A methionine sits on one of this target's helices, a turn away from a glycine that leaves a shallow dip in the surface. Charged residues flank the pair, and a strand runs alongside. That is our site, on a protein identified simply as a lipoprotein, and our binder is a nanobody of 122 residues. All the structures and binding effects here are computed, and none is a laboratory measurement.

Here is the target: MKHRYAMLLVLLLMTGCATSPQAPEPRELAMAAPPEQTLREVVGLLMEEGYVIRRADADQGRVEAVLARWPGYRVEVMVTPEGQGSRTSLTATRSGRPLPPHTLDPLLAELQRRVGLAPR

And here is the starting nanobody: QVQLQESGGGLVQAGGSLRLSCAVSGSVSSVDFYGWYRQAPGKQREFVASISSDGRTYYRDSVKGRFTISRDNAKNTVYLQMNSLKPEDTAVYYCNAISFNPFLPEGGYQYWGQGTQVTVSS

Modelled complex:
């Protein structure tokens, strides 16, 4: 009797969690700067925008950050090599749900402005 | 391990200047960013400025043009030059260091100093 209720409760909770789409479509942009420079600019820009850096892994080109004010976006950024430059991929959630894909385009546009220009 | 010690805080009139210093010791070669944060009473700690290992600087909008972060590698010291100070700059200022090296021990990811009080009077 108790094991049947425990199994049903676990299945209901797991089913409820599984009905939410959790794989947001990433926003991607090509950057003129190499991956290491782009990664540093990503972290610096996120700090300027009020994000708290939760994880950064220079070997994987990965940054995870959370906005420390409302609406509390959680972002994951991947920076990978592409030719002489890099490719930046951003995904974002709020309260575990994907944001519309263009919600943080101003952030990506500013990043590209900073690292998309070749130094003279 | 990275250790950070702030100094240079104090009382200053509005429009005045202060320079904060952060003495850095320990595994300094592994640091990717040095920064300054501040916390006013009843508010959350907020970003002020940072400098990356390659020398690029980043600022909170409200301090751009007034504050300058810099680093003296020979002295292992990070500075925050604060000009045109306003009463809203009143806070405890904290030095911060961040390392993105995944091979460092747990707890070595981010380091904080003890804080130094800055008070700007009207």
């Amino acid at each position: 009797m108790k094991h049947r209720y425990a199994m049903l409760l676990v299945l209901l909770l797991m089913t409820g969690c599984a009905t939410s789409p959790q794989a947001p479509e990433p926003r991607e942009l090509a950057m003129a700067a190499p991956p290491e420079q782009t990664l540093r600019e990503v972290v610096g820009l996120l700090m300027e925008e009020g994000y708290v850096i939760r994880r950064a892994d220079a070997d994987q080109g990965r940054v995870e950050a959370v906005l420390a004010r409302w609406p509390g976006y959680r972002v994951e950024v991947m920076v990978t090599p592409e030719g002489q430059g890099s490719r930046t991929s951003l995904t974002a959630t709020r309260s575990g749900r994907p944001l519309p894909p263009h919600t943080l385009d101003p952030l990506l546009a500013e990043l590209q402005r900073r690292v998309g220009l070749a130094p003279r | 391990q990275v250790q950070l010690q702030e100094s240079g805080g104090g009382l200053v009139q509005a429009g005045g200047s202060l320079r904060l210093s952060c003495a850095v010791s320990g595994s300094v070669s592994s640091v990717d960013f040095y920064g300054w944060y501040r916390q006013a009473p009843g508010k959350q700690r907020e970003f002020v400025a940072s400098i990356s290992s390659d020398g690029r600087t980043y600022y909170r909008d409200s301090v751009k043009g007034r504050f300058t972060i810099s680093r003296d590698n020979a002295k292992n010291t990070v500075y925050l030059q604060m000009n045109s100070l306003k009463p809203e700059d009143t806070a405890v200022y904290y030095c911060n260091a961040i390392s993105f090296n995944p091979f460092l021990p747990e707890g070595g990811y981010q380091y904080w100093g003890q804080g130094t009080q800055v008070t700007v009077s009207s």

We number each chain sequentially, without an antibody scheme. Mutations are always in the nanobody, and each mutant is compared with its parent, the best design so far.

## Mutant 1: F100W

We begin in CDR3, where Phe100 rests against the target's Val43, Ala56 and Ala58, and F100W enlarges its ring. Predicted affinity decreases sharply. The mutant has no reliable placement on the target, so we can only infer that tryptophan is too bulky for this spot between helix and strand.

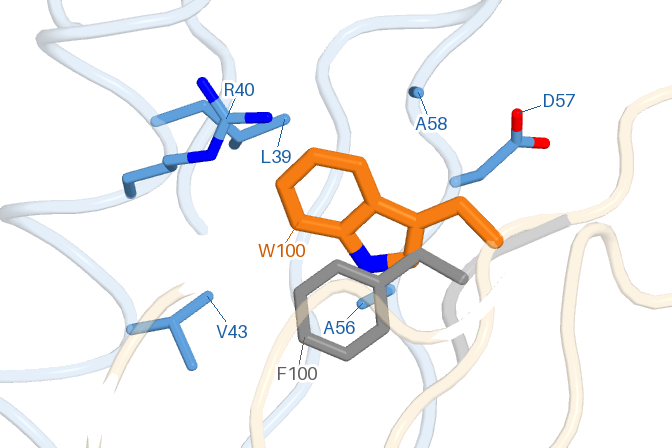
F100W, with the old side chain in gray, the new one in orange, and target residues including Val43, Ala56 and Ala58 in blue. These views use one predicted model apiece and draw its polar contacts as dashes; the text counts only contacts that most of the models share.

## Mutant 2: Y58E

Tyr58, in CDR2, lies across the target's Glu41, Gly44 and Glu48 and hydrogen-bonds to Glu41. With Y58E, the design comes out far behind in the prediction, and its binding geometry is uncertain. The likely trouble is twofold: we lose a flat ring over the glycine, and we put a negative charge between two glutamates.

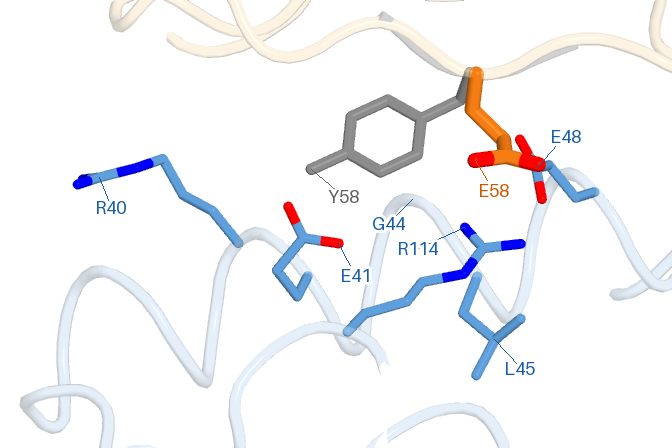
Y58E, overlaid on the parent's pose, near target Glu41, Gly44 and Glu48.

## Mutant 3: F33Y

In CDR1, Phe33 covers the target's Arg40, Val43, Gly44 and our methionine, Met47. F33Y adds a hydroxyl. The predicted effect is strongly negative, and no convincing complex emerges. Perhaps the ring's tip has neither room nor a partner for a polar group.

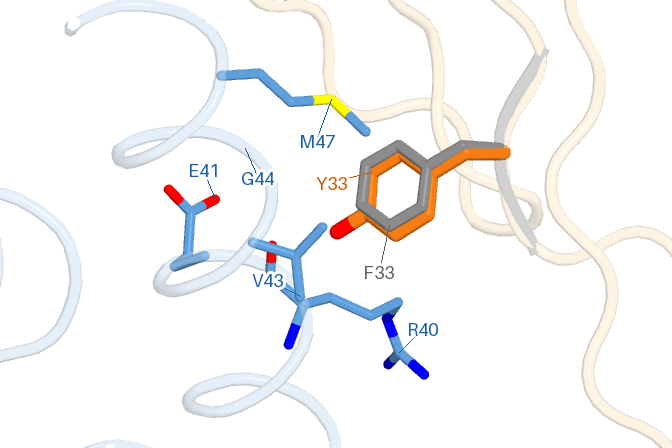
F33Y on the parent's pose, facing target Arg40, Val43, Gly44 and Met47.

## Mutant 4: F33D

F33D swaps the same ring, on the same helical patch, for a short carboxylate. This is expected to reduce affinity greatly. We get no trustworthy contacts, but aspartate would probably cover little of the patch and pay heavily for shedding its water.

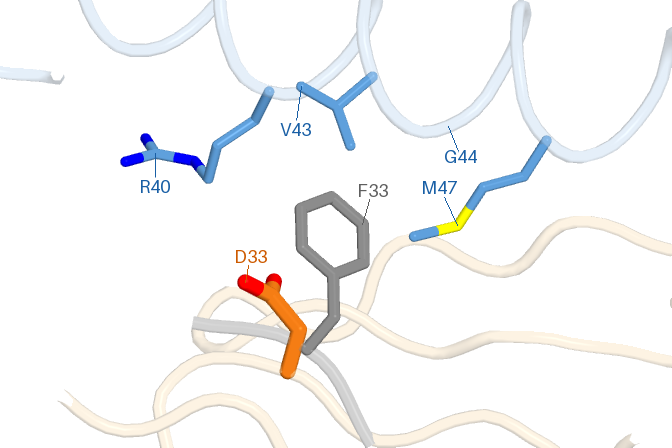
F33D, superimposed on the parent's pose, beside target Arg40, Val43 and Met47.

## Mutant 5: F33S

F33S puts a small, neutral residue where Phe33 meets the target helix. The mutant is far inferior by the score and has no well-defined pose. Three different replacements now suggest that this patch favors a sizeable, wholly nonpolar side chain. Our parent is still the starting design.

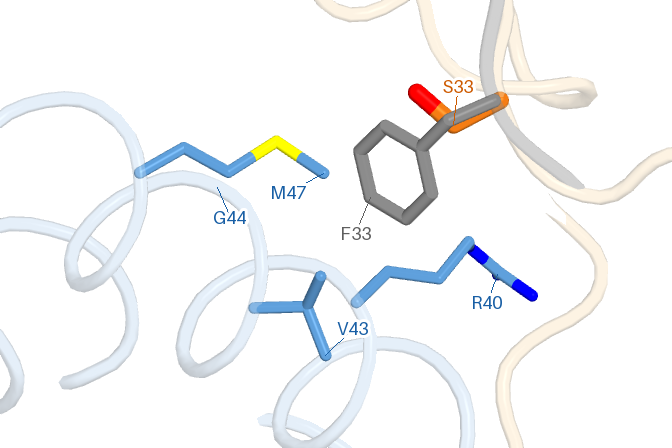
F33S in the parent's pose, with target Val43, Gly44 and Met47.

## Mutant 6: Y109N

Back in CDR3, Tyr109 leans on the target's Arg55, and Y109N trades its ring for a small amide. Predicted affinity increases, and this becomes the parent. Asn109 makes no persistent contact here, but the nanobody's Phe100 now reaches the target's Arg40. Removing the ring may let the loop settle more favorably.

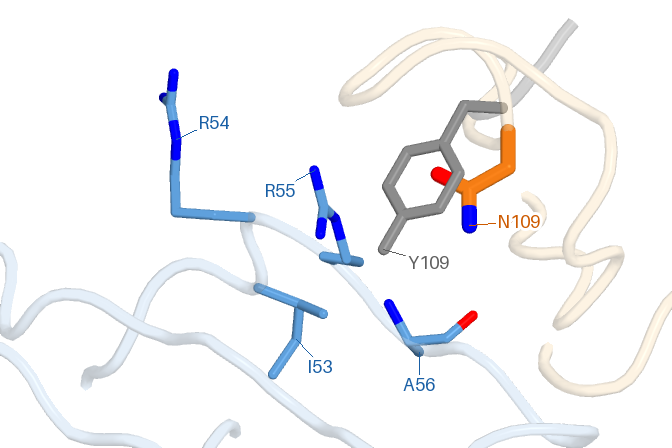
Y109N beside the target strand from Ile53 to Ala56.

## Mutant 7: Y59V

Tyr59, in CDR2, hydrogen-bonds through its backbone to the target's Glu48. Y59V gives it a short, branched side chain, and the predicted effect is large and negative. The hydrogen bond survives, so the contacts do not explain this. The tyrosine may support the nanobody's own local structure.

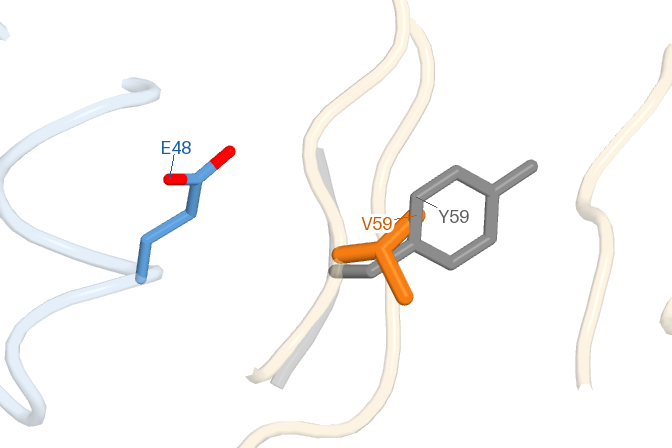
Y59V next to target Glu48.

## Mutant 8: D54G, F100M, E106D, Q110G

Here four mutations arrive together. D54G removes a side chain salt-bridged to the target's Arg40, and E106D shortens one salt-bridged to its Arg55, though also close to its Glu64. Q110G removes an amide bonded to the backbone of target Ile53. F100M replaces a ring that, in this parent, touches target Leu39, Arg40, Val43, Ala56 and Ala58, with a backbone hydrogen bond to Ala58.

The combination falls far behind in the prediction. Nanobody positions 54, 106 and 110 lose steady contact, while Met100 keeps target Leu39, Ala56 and the backbone bond. The nanobody's Ile98 picks up target Met47, and its Tyr58 stops packing against Glu41. Losing several polar links at once is a plausible cause, but we cannot single out a mutation.

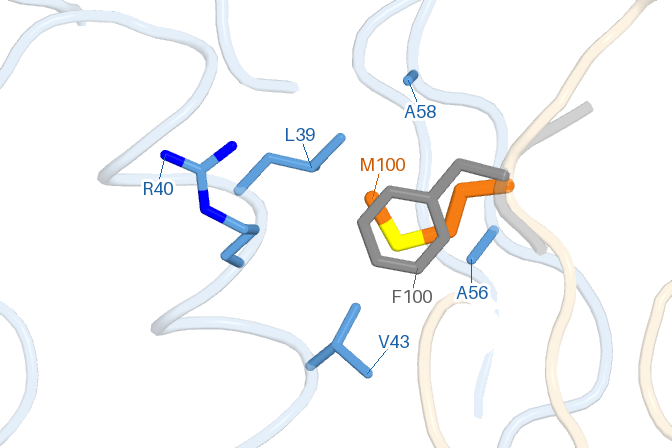
F100M among target Leu39, Arg40, Val43, Ala56 and Ala58.

## Mutant 9: S99T

Ser99 of CDR3 only grazes the target's Ala56, and S99T adds a methyl group. Predicted affinity is essentially unchanged, so we keep the parent. Thr99 has no lasting contact, which suggests that neither side chain contributes much directly.

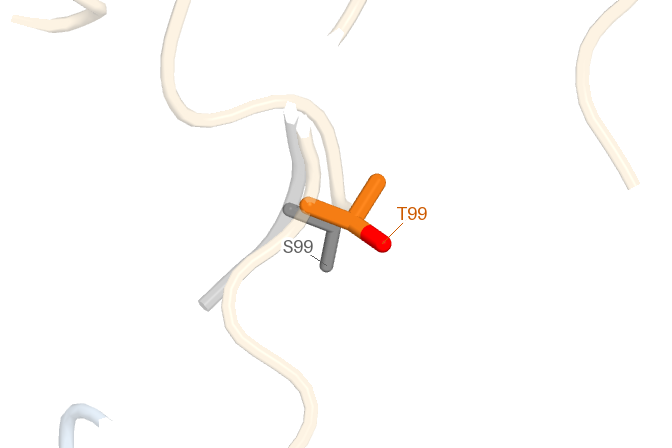
S99T, with no target residue close enough to draw.

## Mutant 10: S50F, F100L, P102L, G107R

S50F and G107R enlarge residues that brush the target's Met47 and Arg54, respectively. F100L changes the ring between helix and strand, and P102L replaces a proline resting on target Asp59. Together they are expected to reduce affinity severely. With no dependable pose, we can only suspect crowding or a reshaped CDR3, since glycine and proline both influence how a loop bends.

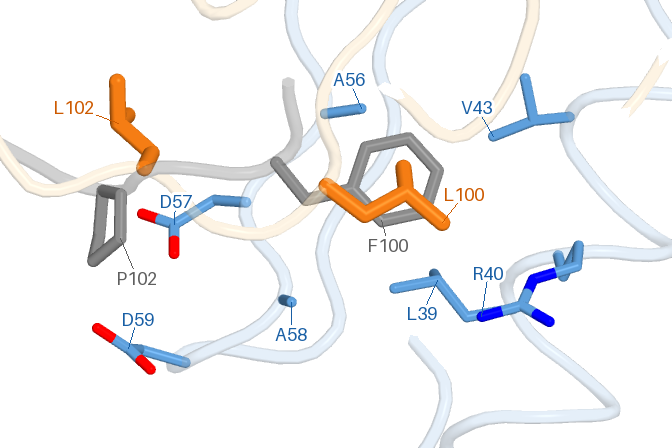
F100L and P102L, with target residues including Leu39, Val43, Ala58 and Asp59.

## Mutant 11: F100S

F100S, on its own, removes the ring that spans the target's Leu39, Arg40, Val43, Ala56 and Ala58. We see a steep decrease in predicted affinity, and the nanobody cannot be placed with confidence. Serine could still offer the backbone hydrogen bond, so the missing nonpolar bulk is the likelier problem.

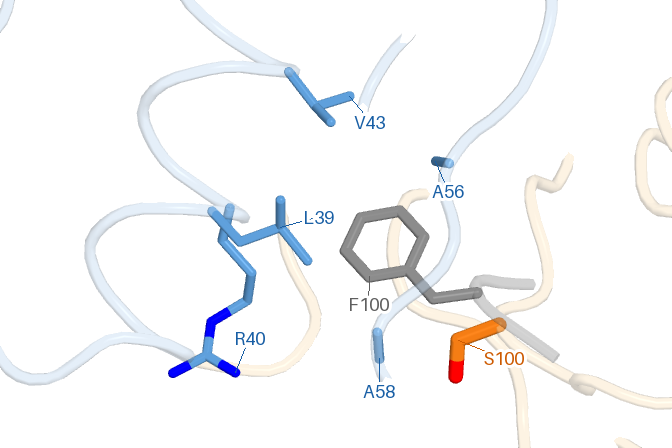
F100S, laid onto the parent's pose, near target Leu39, Val43 and Ala56.

## Mutant 12: S52V, S99G, F100L, N109F

S52V and S99G alter serines that lightly touch the target's Arg40 and Ala56, respectively. F100L again replaces the ring beside target Leu39 and Val43, and N109F puts a ring at a position without steady contact. By the score, this mutant is greatly inferior, and its pose is unresolved. It shares leucine 100 with mutant 10, but neither isolates that change, and a glycine at 99 might also loosen the loop.

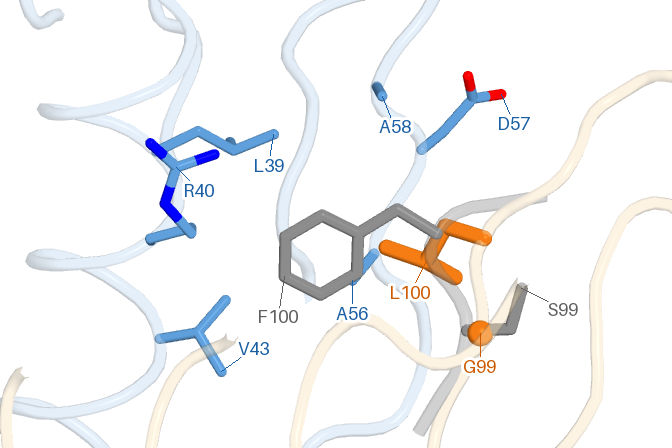
F100L and S99G on the parent's pose, with target Leu39, Val43, Ala56 and Ala58.

## Mutant 13: P105T

Pro105 sits in CDR3 with no regular target partner, and P105T frees its backbone from the proline ring. The mutant comes out ahead in the prediction and takes over as parent. Thr105 has no steady partner either, so the contacts give no explanation. An effect on loop shape is one possibility.

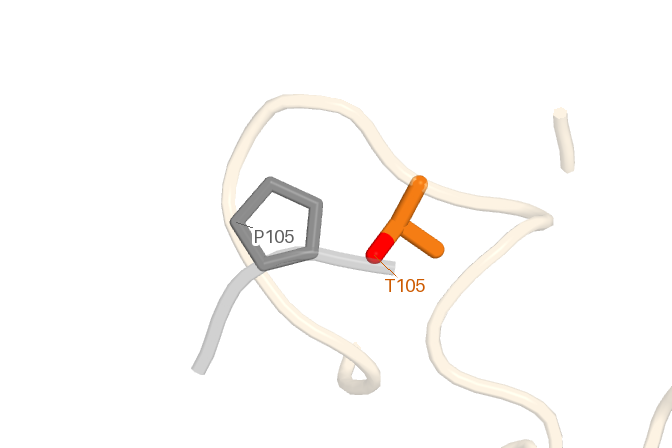
P105T, with the earlier nanobody laid onto the new pose and no target residue near enough to show.

## Mutant 14: R56K

Arg56, in CDR2, forms a salt bridge with the target's Glu41. R56K exchanges one positive side chain for another. The two designs finish about level in the prediction, and the parent retains arginine. Lysine makes the same bridge, so either cation seems to serve.

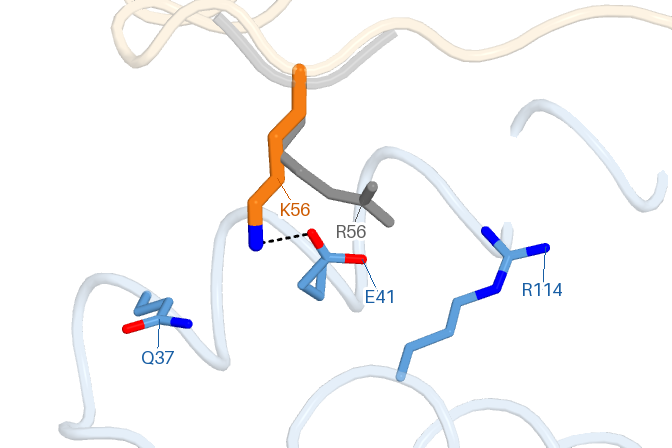
R56K with target Gln37, Glu41 and Arg114.

## Mutant 15: D54V, I98L, F100M, L104I

D54V replaces the aspartate paired with the target's Arg40. I98L reshapes a side chain that skims target Met47, Ile53 and Ala56. F100M puts a flexible chain in place of the ring between helix and strand, and L104I changes a residue with no steady contact. The predicted effect is positive, and we carry all four forward.

Val54 loses the salt bridge but still lies against target Arg40, and Leu98 now packs against target Ile53. Met100 touches target Leu39, Ala56 and Ala58 and keeps the backbone bond. Ile104 remains without a partner, and the nanobody's Phe33 gives up target Gly44. Better nonpolar fit may explain the gain, though no single mutation can claim it. Notice that F100M was also in mutant 8, so the changes that accompany it matter.

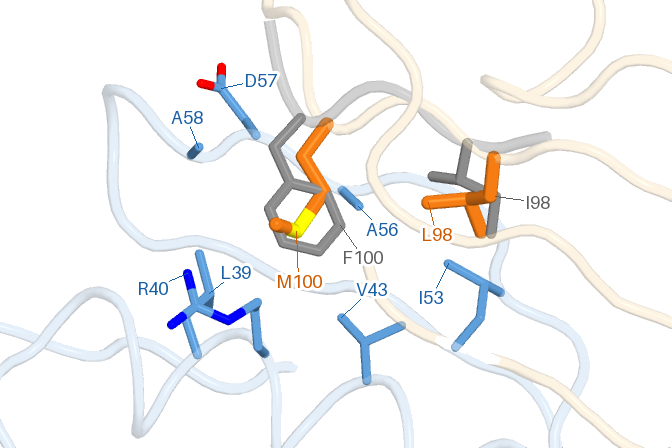
F100M and I98L, with target residues including Leu39, Ile53, Ala56 and Ala58.

## Mutant 16: F33K, S52P, Y58W, P102L

F33K puts a charge where Phe33 meets the target's Arg40, Val43 and Met47, and Y58W enlarges the ring over its Glu41, Gly44 and Glu48. S52P introduces a proline at the edge of target Arg40, while P102L removes one now resting on target Asp57. Predicted affinity decreases drastically, leaving no credible pose. Lysine at 33 would fit our earlier trouble with polar groups there, but any of the four could contribute.

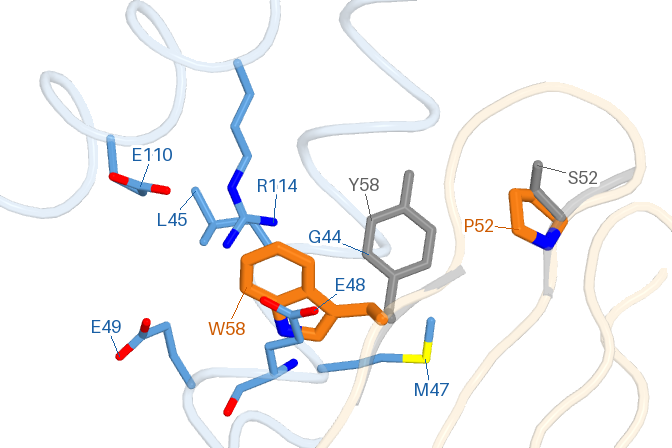
Y58W and S52P, overlaid on the parent's pose, near target Gly44, Met47 and Glu48.

## Mutant 17: N109Q

In the current parent, Asn109 hydrogen-bonds to the backbone of the target's Ala56. N109Q lengthens it by one carbon. The predicted effect is roughly neutral, and asparagine stays. Glutamine makes the same bond, so the loop can apparently accommodate either reach.

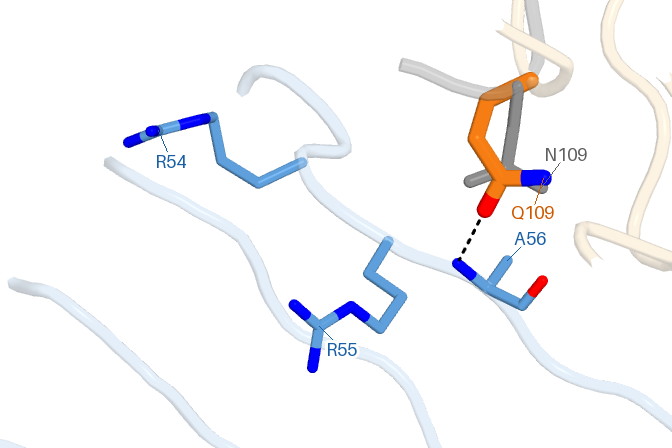
N109Q alongside target Arg54, Arg55 and Ala56.

## What this target wants

Our best design is mutant 15, which carries D54V, I98L, F100M, L104I, P105T and Y109N. It comes out far ahead of the start in the prediction, with a confidently modelled interface.

Here is its sequence: QVQLQESGGGLVQAGGSLRLSCAVSGSVSSVDFYGWYRQAPGKQREFVASISSVGRTYYRDSVKGRFTISRDNAKNTVYLQMNSLKPEDTAVYYCNALSMNPFITEGGNQYWGQGTQVTVSS

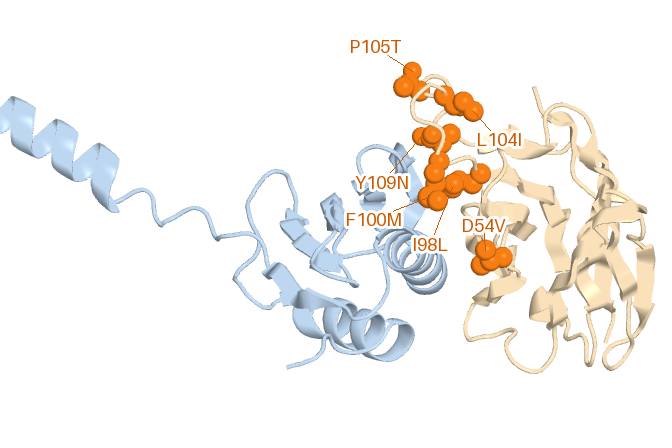
The whole final complex, with the target in pale blue, the nanobody in pale orange and the side chains that differ from the start as orange spheres.

Along the target helix, the predictions favor a nonpolar ring at nanobody position 33, against Arg40, Val43 and Met47, and a tyrosine at 58, covering Gly44 and bonding to Glu41. The nanobody's Phe47 and Ser50 add packing around the methionine. Arginine or lysine at 56 pairs with target Glu41, and tyrosine is preferred to valine at 59, although both reach target Glu48 through their backbone.

Toward the strand, they favor a nonpolar side chain of suitable shape at 100, near target Leu39, Ala56 and Ala58: phenylalanine, or methionine in the company it has in mutant 15. The nanobody's Leu98 and Pro102 rest on target Ile53 and Asp57, while amides at 109 and 110 bond to the strand's backbone. Asparagine is favored over tyrosine at 109, and threonine over proline at 105, where there is no steady contact at all.

And what should we avoid? The predictions argue against polar or charged replacements at 33, an acid at 58 between the target's glutamates, and a residue as large as tryptophan or as small as serine at 100.